The site on this target, a PqqD family peptide modification chaperone from Nocardioides, poses a mixed chemical problem. An acidic turn lies beside strands bearing aromatic and aliphatic side chains, with a helix nearby. A nanobody must cover the nonpolar surface while compensating any carboxylates and backbone groups that it removes from water.

Target sequence: MTRPSRVARSAWTDWYVDGDDSAVFVDDQVLVLSPLATRLLHHVDGEVTVASLADALVREFGAPAGGDATAATEAVVGELTASGVLVEVAG

Starting nanobody: QVQLVETGGGLVQAGGSLRLSCAASGNSISLYAMGWYRQAPGKQRELVAAIFRYGTAMYADSVQGRFTISRDNAKNAVYLQMNSLTPEDTAVYFCNAQKVSDIASVSSPQYWGQGTQVTVSS

Co-folded model of the target and the binder:
Amino acid sequence: MTRPSRVARSAWTDWYVDGDDSAVFVDDQVLVLSPLATRLLHHVDGEVTVASLADALVREFGAPAGGDATAATEAVVGELTASGVLVEVAG
Amino acid sequence: QVQLVETGGGLVQAGGSLRLSCAASGNSISLYAMGWYRQAPGKQRELVAAIFRYGTAMYADSVQGRFTISRDNAKNAVYLQMNSLTPEDTAVYFCNAQKVSDIASVSSPQYWGQGTQVTVSS
Repeated sequence: MTRPSRVARSAWTDWYVDGDDSAVFVDDQVLVLSPLATRLLHHVDGEVTVASLADALVREFGAPAGGDATAATEAVVGELTASGVLVEVAG
Repeated sequence: QVQLVETGGGLVQAGGSLRLSCAASGNSISLYAMGWYRQAPGKQRELVAAIFRYGTAMYADSVQGRFTISRDNAKNAVYLQMNSLTPEDTAVYFCNAQKVSDIASVSSPQYWGQGTQVTVSS
């Protein structure tokens, strides 16, 4: 089975943007997000694909050095999903 | 690495005020989101307030309007002003620092102080 490539925001309480950084309040704790994760989260409106997130990030920051924007985006999405900030959605 | 030492705890009557201080060393707090958590006996530790690198603050509902978190990067310190205290505020209060990293998206190292006791008598 191919893993789902779509994500949405999980059911967290609040999102606090602070300049280039942000934090979410999830399960009674503050989770601080890096600038890259913050910009990615801005692009998650409803259900979105990892491919569309990669495209948005390349538009804002340019392609990563050594060049696989999709892989870099998958890594950030993986960290956000493991921490409970994002959830994977089915097909 | 950052080391955190809390001071300012003590015994206070209900309705009173107290100011906690958190002195940081080993690194500049300008790199960190800072926070105060508390733990009452037999309860889980809970967030009280956080203040982020550029000054945005958040508060638990139970303390909103009564407590104020602030940071002073020049003094490498964080403060919690606690007003209108009630016995429900009795707890050990811990300072917390989370480093914001360009490398990790979320899972940044967290650092904790040893805590300072606040006791509010009726």

Residues are numbered sequentially along each chain, not by an antibody scheme. All structures and binding effects described here are computed, and none has been measured at the bench. Every mutation is in the nanobody, and each trial is compared with the running best, initially the starting design.

## Trial 1: small side chains in two loops

Arg53 to Thr, Thr56 to Ser, Val100 to Thr and Ser105 to Gly together rank worse. In the starting design, Arg53 of CDR2 forms a salt bridge with target Asp21, while Ser105 of CDR3 hydrogen-bonds to target Glu79. Losing that charge and that hydroxyl may contribute, but the variant cannot be placed reliably, so its contacts are unknown.

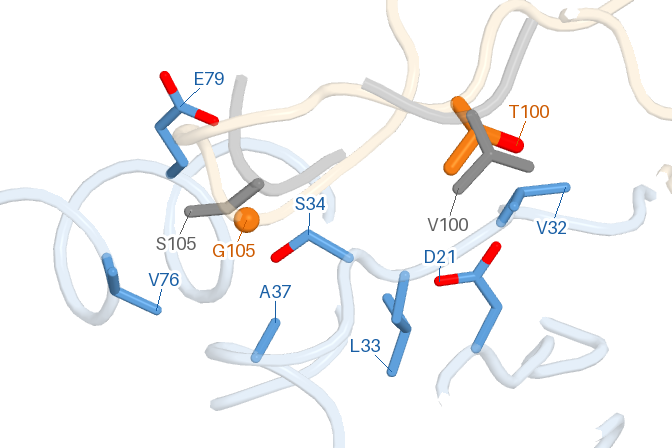
Ser105 to Gly and Val100 to Thr near target Asp21, Val32 and Glu79, with old side chains gray, new ones orange and target residues blue. Dashes in these pictures mark polar contacts in a single prediction; only those that persist from model to model count as bonds in the text.

## Trial 2: larger nonpolar groups

With Phe52 to Trp, Val100 to Met, Ser105 to Val and Val106 to Met, computed binding goes down sharply. Phe52 originally lies against target Tyr16, Asp18, Ala23 and Val30, and Val106 against target Leu80 and Ser83. Every replacement is larger, so crowding is plausible, although no dependable model shows it.

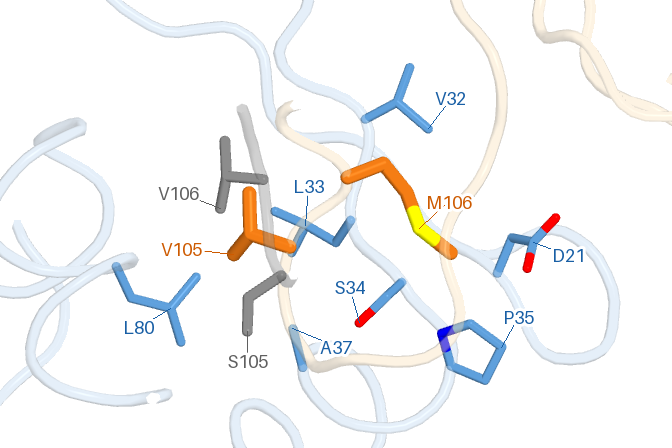
Ser105 to Val and Val106 to Met, laid onto the earlier pose near target Leu33, Ser34 and Leu80.

## Trial 3: along CDR3

The combination of Val100 to Thr, Ser101 to Ile, Asp102 to Thr and Ser105 to Gly underperforms in silico, and its placement is uncertain. Ser101 and Asp102 only graze the target, whereas Val100 rests on target Asp21 and Val32. The changes at 100 and 105, shared with trial 1, are therefore the likelier suspects.

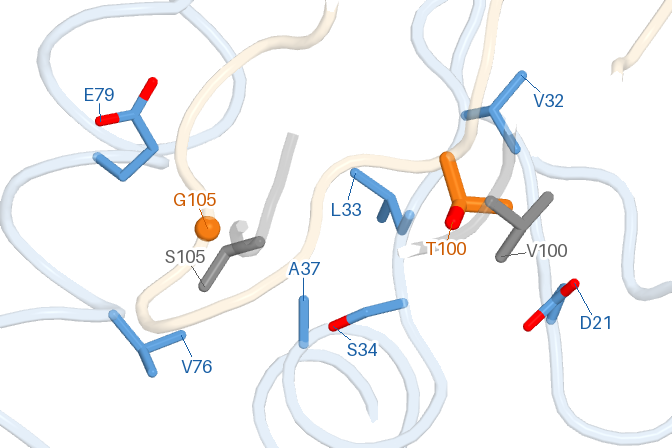
Ser105 to Gly and Val100 to Thr beside target Val32, Ser34 and Glu79.

## Trial 4: polar groups in CDR2

Ala33 to Lys in CDR1, with Arg53 to Leu, Tyr54 to Phe and Thr56 to Val, ranks far worse. In the starting design, the backbone of binder residues 53 to 56 and the Thr56 hydroxyl hydrogen-bond to target Asp18. Nonpolar replacements may suit this acidic turn poorly, and lysine adds charge near target Val32. The new geometry is unresolved.

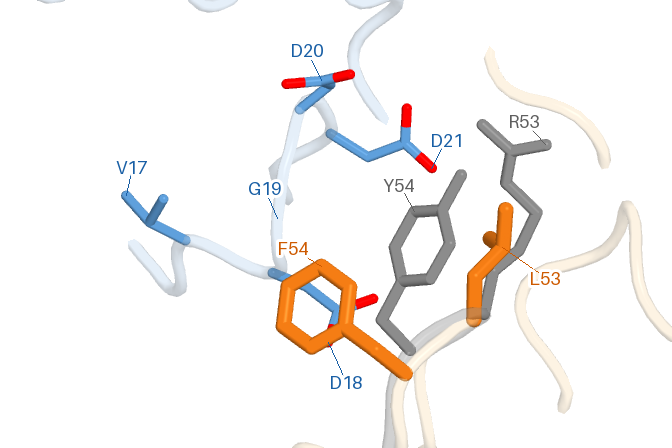
Tyr54 to Phe and Arg53 to Leu, superposed on the earlier pose by target Asp18, Asp20 and Asp21.

## Trial 5: redistributing charge

Ala33 to Tyr, Arg53 to Asp, Met58 to Ile and Ala104 to Lys are jointly predicted to be deleterious. Aspartate puts a negative charge where arginine paired with target Asp21, a possible cause. Met58 had touched target Tyr16 and Phe25, but with no trustworthy pose, the isoleucine's fit cannot be judged.

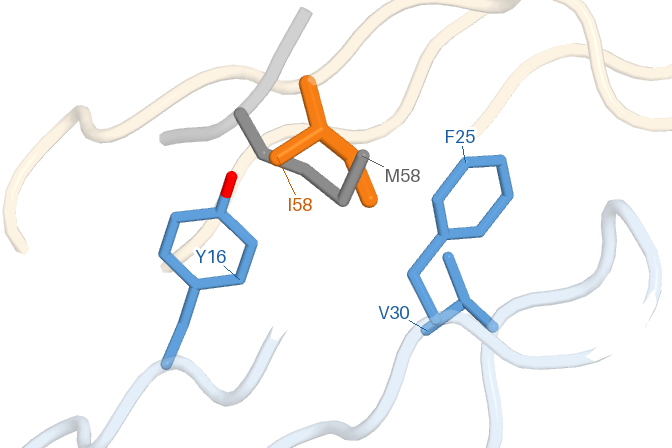
Met58 to Ile among target Tyr16, Phe25 and Val30.

## Trial 6: tyrosines at 53 and 105

Computed binding falls steeply with Arg53 to Tyr, Thr56 to Asn, Asp102 to Ile and Ser105 to Tyr. The arginine needed for the salt bridge to target Asp21 is gone, and a ring replaces the small serine between target Ser34 and Glu79. Either could matter, and the complex is too uncertain to distinguish them.

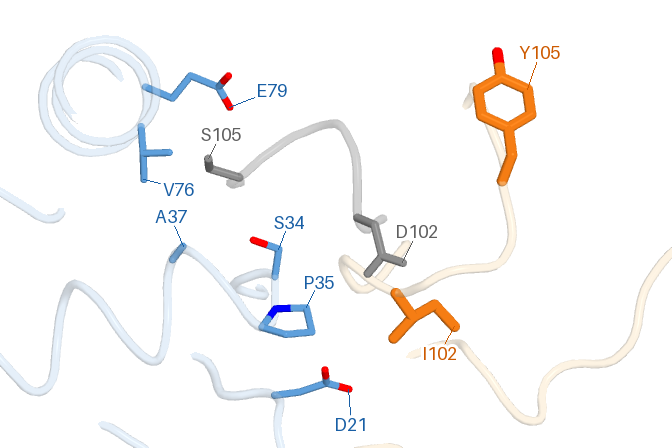
Ser105 to Tyr and Asp102 to Ile, laid onto the earlier pose near target Ser34, Pro35 and Glu79.

## Trial 7: the CDR2 aromatics

A variant carrying Phe52 to Glu, Tyr54 to Arg and Met58 to Ile ranks far worse. Both rings that leaned on target Asp18 become charged groups, while the contact with target Tyr16 and Phe25 at position 58 is altered too. No convincing binding mode emerges, and no single mutation can be blamed.

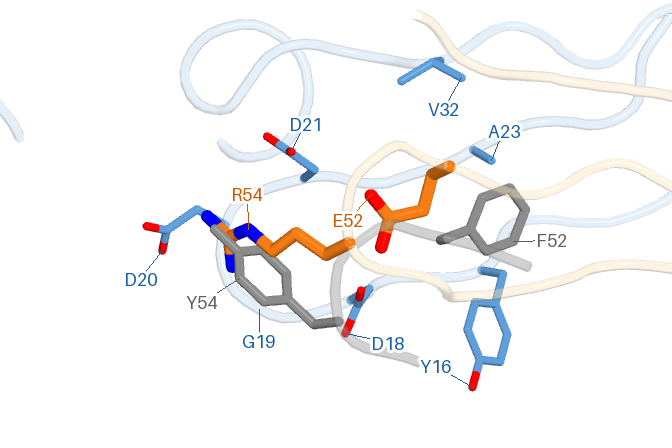
Phe52 to Glu and Tyr54 to Arg near target Tyr16, Asp18 and Asp21.

## Trial 8: rings and an amide

Arg53 to His, Tyr54 to Asn, Ser101 to Tyr and Ser105 to Tyr underperform by a wide margin in silico. Histidine is shorter than arginine and mostly neutral, so it is probably a poor partner for target Asp21. Both tyrosines add bulk near target Ser34. These remain inferences, since the docking is unreliable.

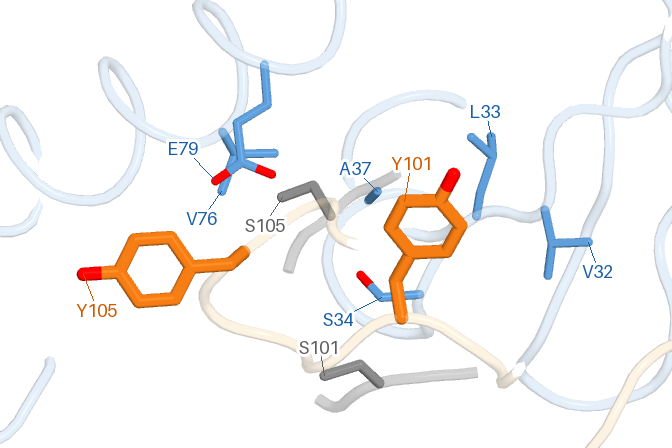
Ser105 to Tyr and Ser101 to Tyr, superposed on the earlier pose near target Val32, Ser34 and Glu79.

## Trial 9: backbone freedom

Together, Tyr54 to Gly, Gln98 to Arg, Val100 to Pro and Ser105 to Val are predicted to be strongly deleterious. Gln98 had hydrogen-bonded to the backbone of target Val30 and rested against Val32, a nonpolar setting for arginine. Glycine and proline may also reshape their loops, though the model is too doubtful to tell.

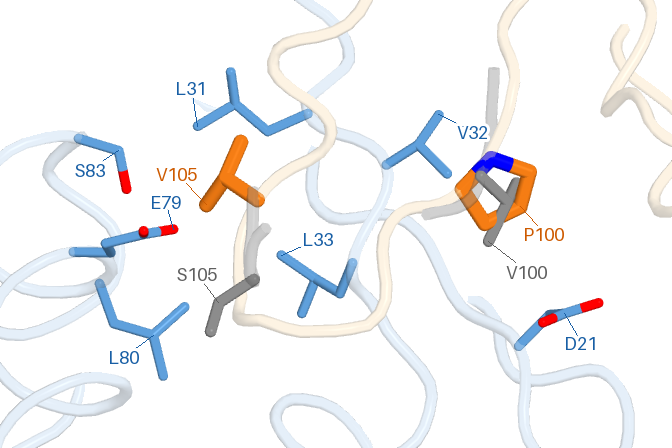
Ser105 to Val and Val100 to Pro near target Val32, Leu33 and Glu79.

## Trial 10: position 52 alone

Phe52 to Glu by itself ranks far worse. It trades a ring touching target Tyr16, Ala23 and Val30 for a carboxylate near target Asp18, and the nanobody no longer settles into a credible pose. In this background, the rest of the interface apparently cannot offset the lost packing and added negative charge.

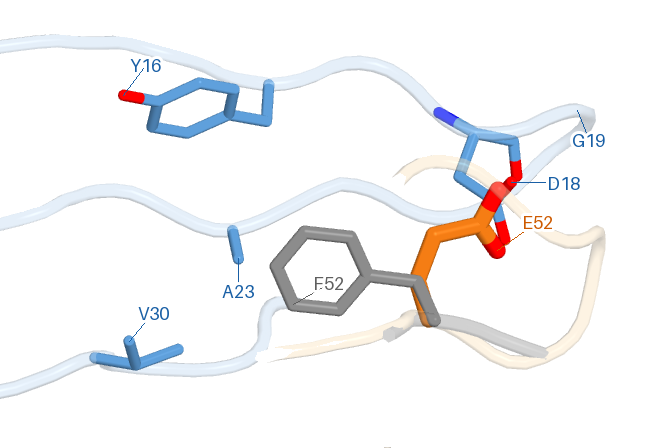
Phe52 to Glu, laid onto the earlier pose among target Tyr16, Asp18, Ala23 and Val30.

## Trial 11: all three loops

For Ala33 to Ile, Phe52 to Arg, Gln98 to Ile and Ser105 to Tyr, computed binding drops a long way. The ring at 52 and the side-chain hydrogen bonds to target Val30 and Glu79 are removed at once, and the new contacts cannot be established. Tyrosine at 105 again accompanies a large loss, hinting at limited room there.

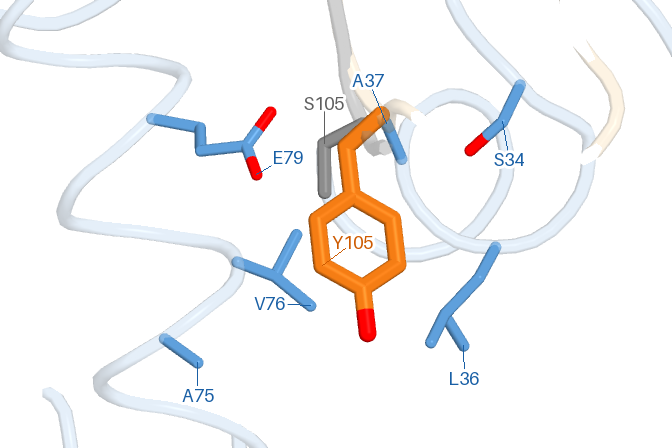
Ser105 to Tyr near target Ser34, Ala37, Val76 and Glu79.

## Trial 12: facing the turn and the helix

Tyr54 to Arg, Thr56 to Gln, Ala104 to Ser and Ser105 to Ala outperform the running best in silico, and all are carried forward. Arg54 forms a salt bridge with target Asp18, while Gln56 gives up threonine's hydrogen bonds to that residue and lies against target Tyr16. Ala105 lacks the hydroxyl but keeps its backbone hydrogen bonds to target Ser34 and Glu79, and adds contact with Val76. Ser104 stays peripheral.

In the framework, Tyr37 now meets target Gln29, and Leu47 makes a backbone hydrogen bond with target Asp28. Better charge pairing and a snug methyl group are plausible explanations, but neither is isolated.

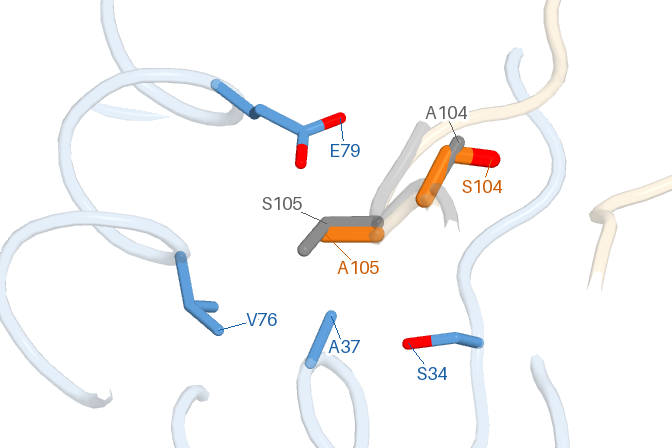
Ser105 to Ala and Ala104 to Ser beside target Ser34, Val76 and Glu79.

## Trial 13: four contact positions

Phe52 to Tyr, Arg54 to His, Val100 to Leu and Ala105 to Gln rank far worse than the new running best. Histidine probably cannot sustain the salt bridge with target Asp18. Leucine and glutamine enlarge side chains already close to target Val32 and Val76, respectively, although crowding cannot be confirmed from so uncertain a structure.

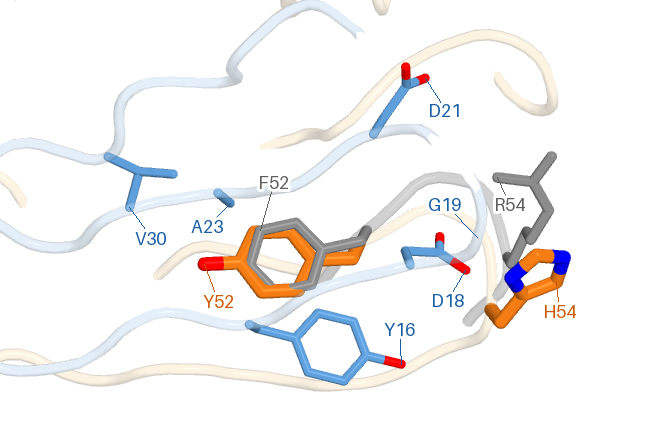
Phe52 to Tyr and Arg54 to His near target Tyr16, Asp18 and Asp21.

## Trial 14: over the strands

The set Ala50 to Val, Phe52 to Tyr and Val100 to Gly is predicted to be highly deleterious, and yields no reliable complex. Glycine removes the side chain covering target Val32, Leu33 and Ser34. The two CDR2 mutations add volume near target Val30, so the variant may leave a gap in one place and overfill another.

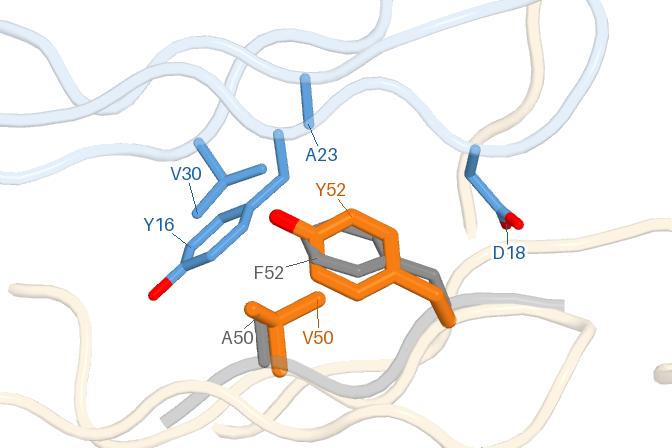
Phe52 to Tyr and Ala50 to Val near target Tyr16, Ala23 and Val30.

## Trial 15: branched side chains and a lysine

Computed binding goes far down with Ala50 to Thr, Phe52 to Ile, Ser104 to Thr and Ser107 to Lys. Ser107 had bonded to the backbone of target Val32 through both its own backbone and its hydroxyl, an arrangement that lysine is unlikely to copy. Branching near target Val30 may also interfere, but the variant's position is undetermined.

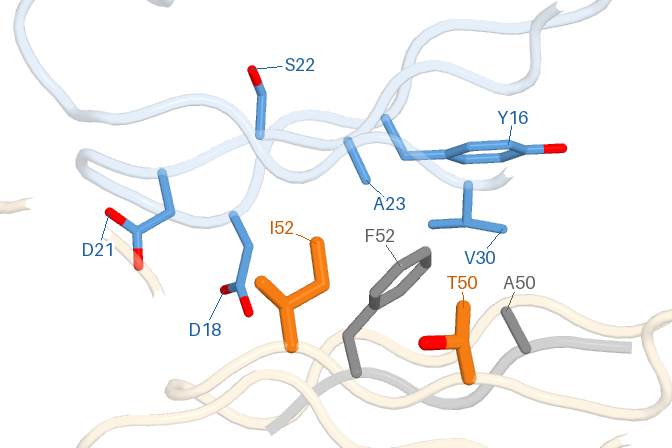
Phe52 to Ile and Ala50 to Thr beside target Tyr16, Ala23 and Val30.

## Trial 16: positions 58, 98 and 101

Met58 to Ile, Gln98 to Ile and Ser101 to Thr rank better, and this variant becomes the running best. Ile98 exchanges glutamine's hydrogen bonds to the target backbone for nonpolar contact with target Val30 and Val32. Position 58 shifts from target Asp14 and Phe25 to Tyr16, and Thr101 just brushes target Ser34.

The gain comes despite losing the Arg54 salt bridge to target Asp18 and the Leu47 backbone bond, suggesting that covering the nonpolar strands matters. Both isoleucines appeared earlier in lower-ranking combinations, which evidently say little about their individual members.

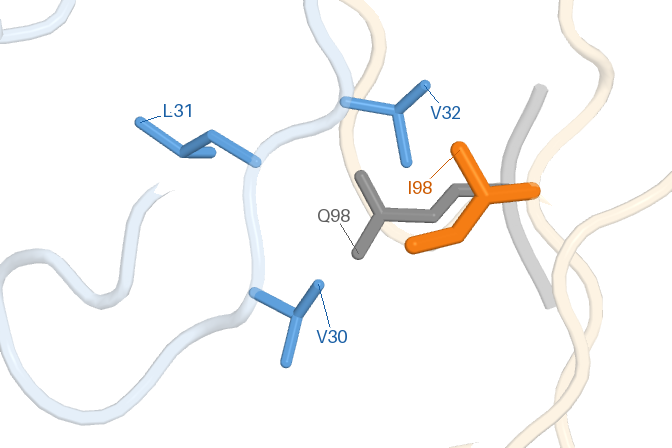
Gln98 to Ile against target Val30, Leu31 and Val32.

## Trial 17: the basic pair

With Arg53 to Lys, Arg54 to His and Ser104 to Gly, the design underperforms in silico. Lys53 retains the salt bridge to target Asp21, His54 still hydrogen-bonds to target Asp18 but no longer touches Gly19, and Gly104 remains marginal. The contacts do not clearly explain the decline, though less positive charge beside the acidic turn may contribute.

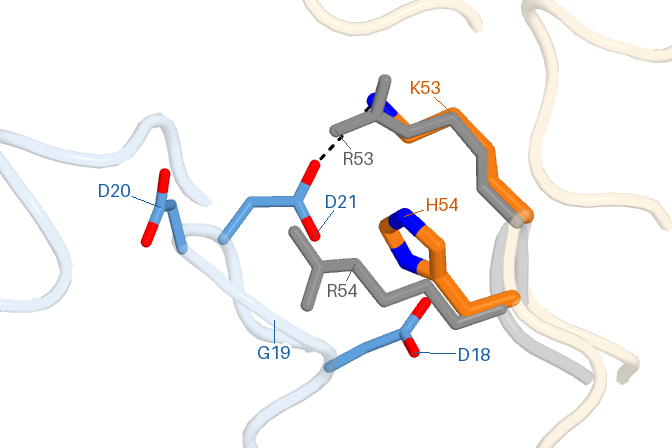
Arg54 to His and Arg53 to Lys facing target Asp18, Gly19, Asp20 and Asp21.

## Trial 18: position 52 again

Phe52 to Glu, made alone on the running best, is predicted to be beneficial and is kept. Glutamate maintains contact with target Tyr16, Asp18 and Ala23, reaches Ser22 and hydrogen-bonds to the Ala23 backbone. It leaves target Val30, which binder Ala50 now touches, and the Leu47 backbone bond to target Asp28 returns.

The carboxylate sits close to target Asp18 and Asp21, which should be repulsive, but binder Arg53 and Arg54 may compensate. The same mutation ranked far worse in trial 10, so its effect depends on the background. Arg54 alone is an insufficient explanation, because trial 7 included it. The other accumulated mutations presumably help to hold the pose.

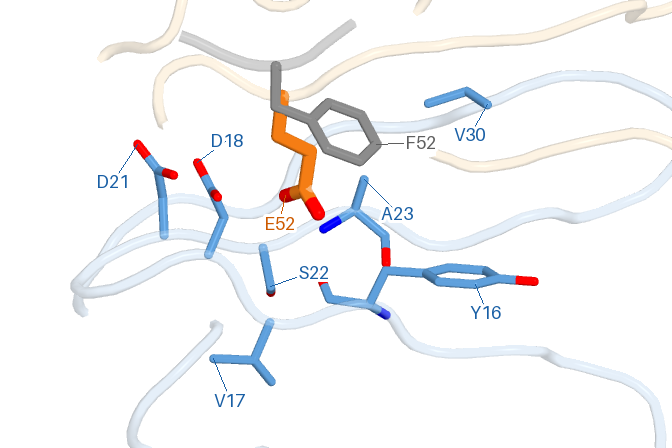
Phe52 to Glu among target Tyr16, Asp18, Asp21, Ser22 and Ala23.

## Trial 19: around the core

Ala33 to Leu, Gln56 to Thr, Thr101 to Ser and Asp102 to Pro are predicted to be neutral overall, and are not adopted. The binder's new leucine reaches target Val30 and Val32, while Thr56 loses the contact with target Asp18 and only skims Tyr16. Ser101 and Pro102 make no lasting contact. Gains and losses may simply cancel.

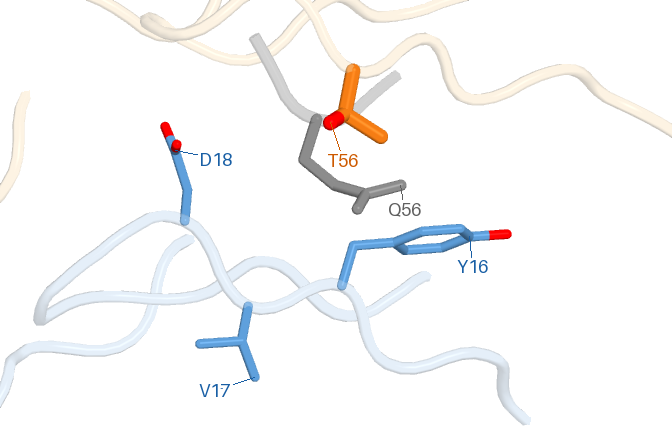
Gln56 to Thr near target Tyr16, Val17 and Asp18.

## The final design and its target

The overall best is the design from trial 18, which ranks far better than the start and has a confidently predicted interface. It carries Glu52, Arg54, Gln56, Ile58, Ile98, Thr101, Ser104 and Ala105.

Final nanobody: QVQLVETGGGLVQAGGSLRLSCAASGNSISLYAMGWYRQAPGKQRELVAAIERRGQAIYADSVQGRFTISRDNAKNAVYLQMNSLTPEDTAVYFCNAIKVTDISAVSSPQYWGQGTQVTVSS

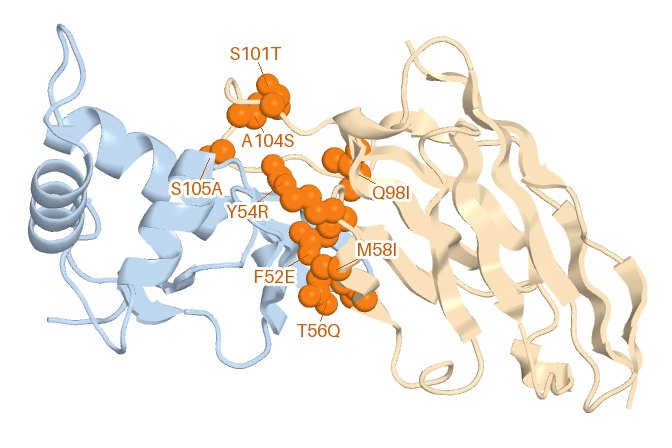
The final complex, with the target pale blue, the binder pale orange and side chains that differ from the start as orange spheres.

At the acidic turn, the predictions favor positive charge and backbone hydrogen bonds. Binder Arg53 pairs with target Asp21, Arg54 pairs with Asp20 and Asp21, and the CDR2 backbone grips Asp18. Glutamate at binder position 52 is favored only in the later background, having been strongly disfavored in the original one.

Over the strands, they favor aliphatic side chains: binder Leu47, Ala50, Ile58, Ile98 and Val100 cover target Tyr16, Phe25, Val30 and Val32. Toward the helix, they favor a small residue at binder position 105. Its backbone bonds to target Ser34, as that of Ser107 does to target Val32, while Val106 nestles among target Leu31, Leu33 and Leu80.

The changes to avoid, on these predictions, are replacing Arg53 or Val100, enlarging position 105, and introducing a carboxylate beside the acidic turn without support from the surrounding interface. The first two warnings rest on grouped mutations and are correspondingly tentative.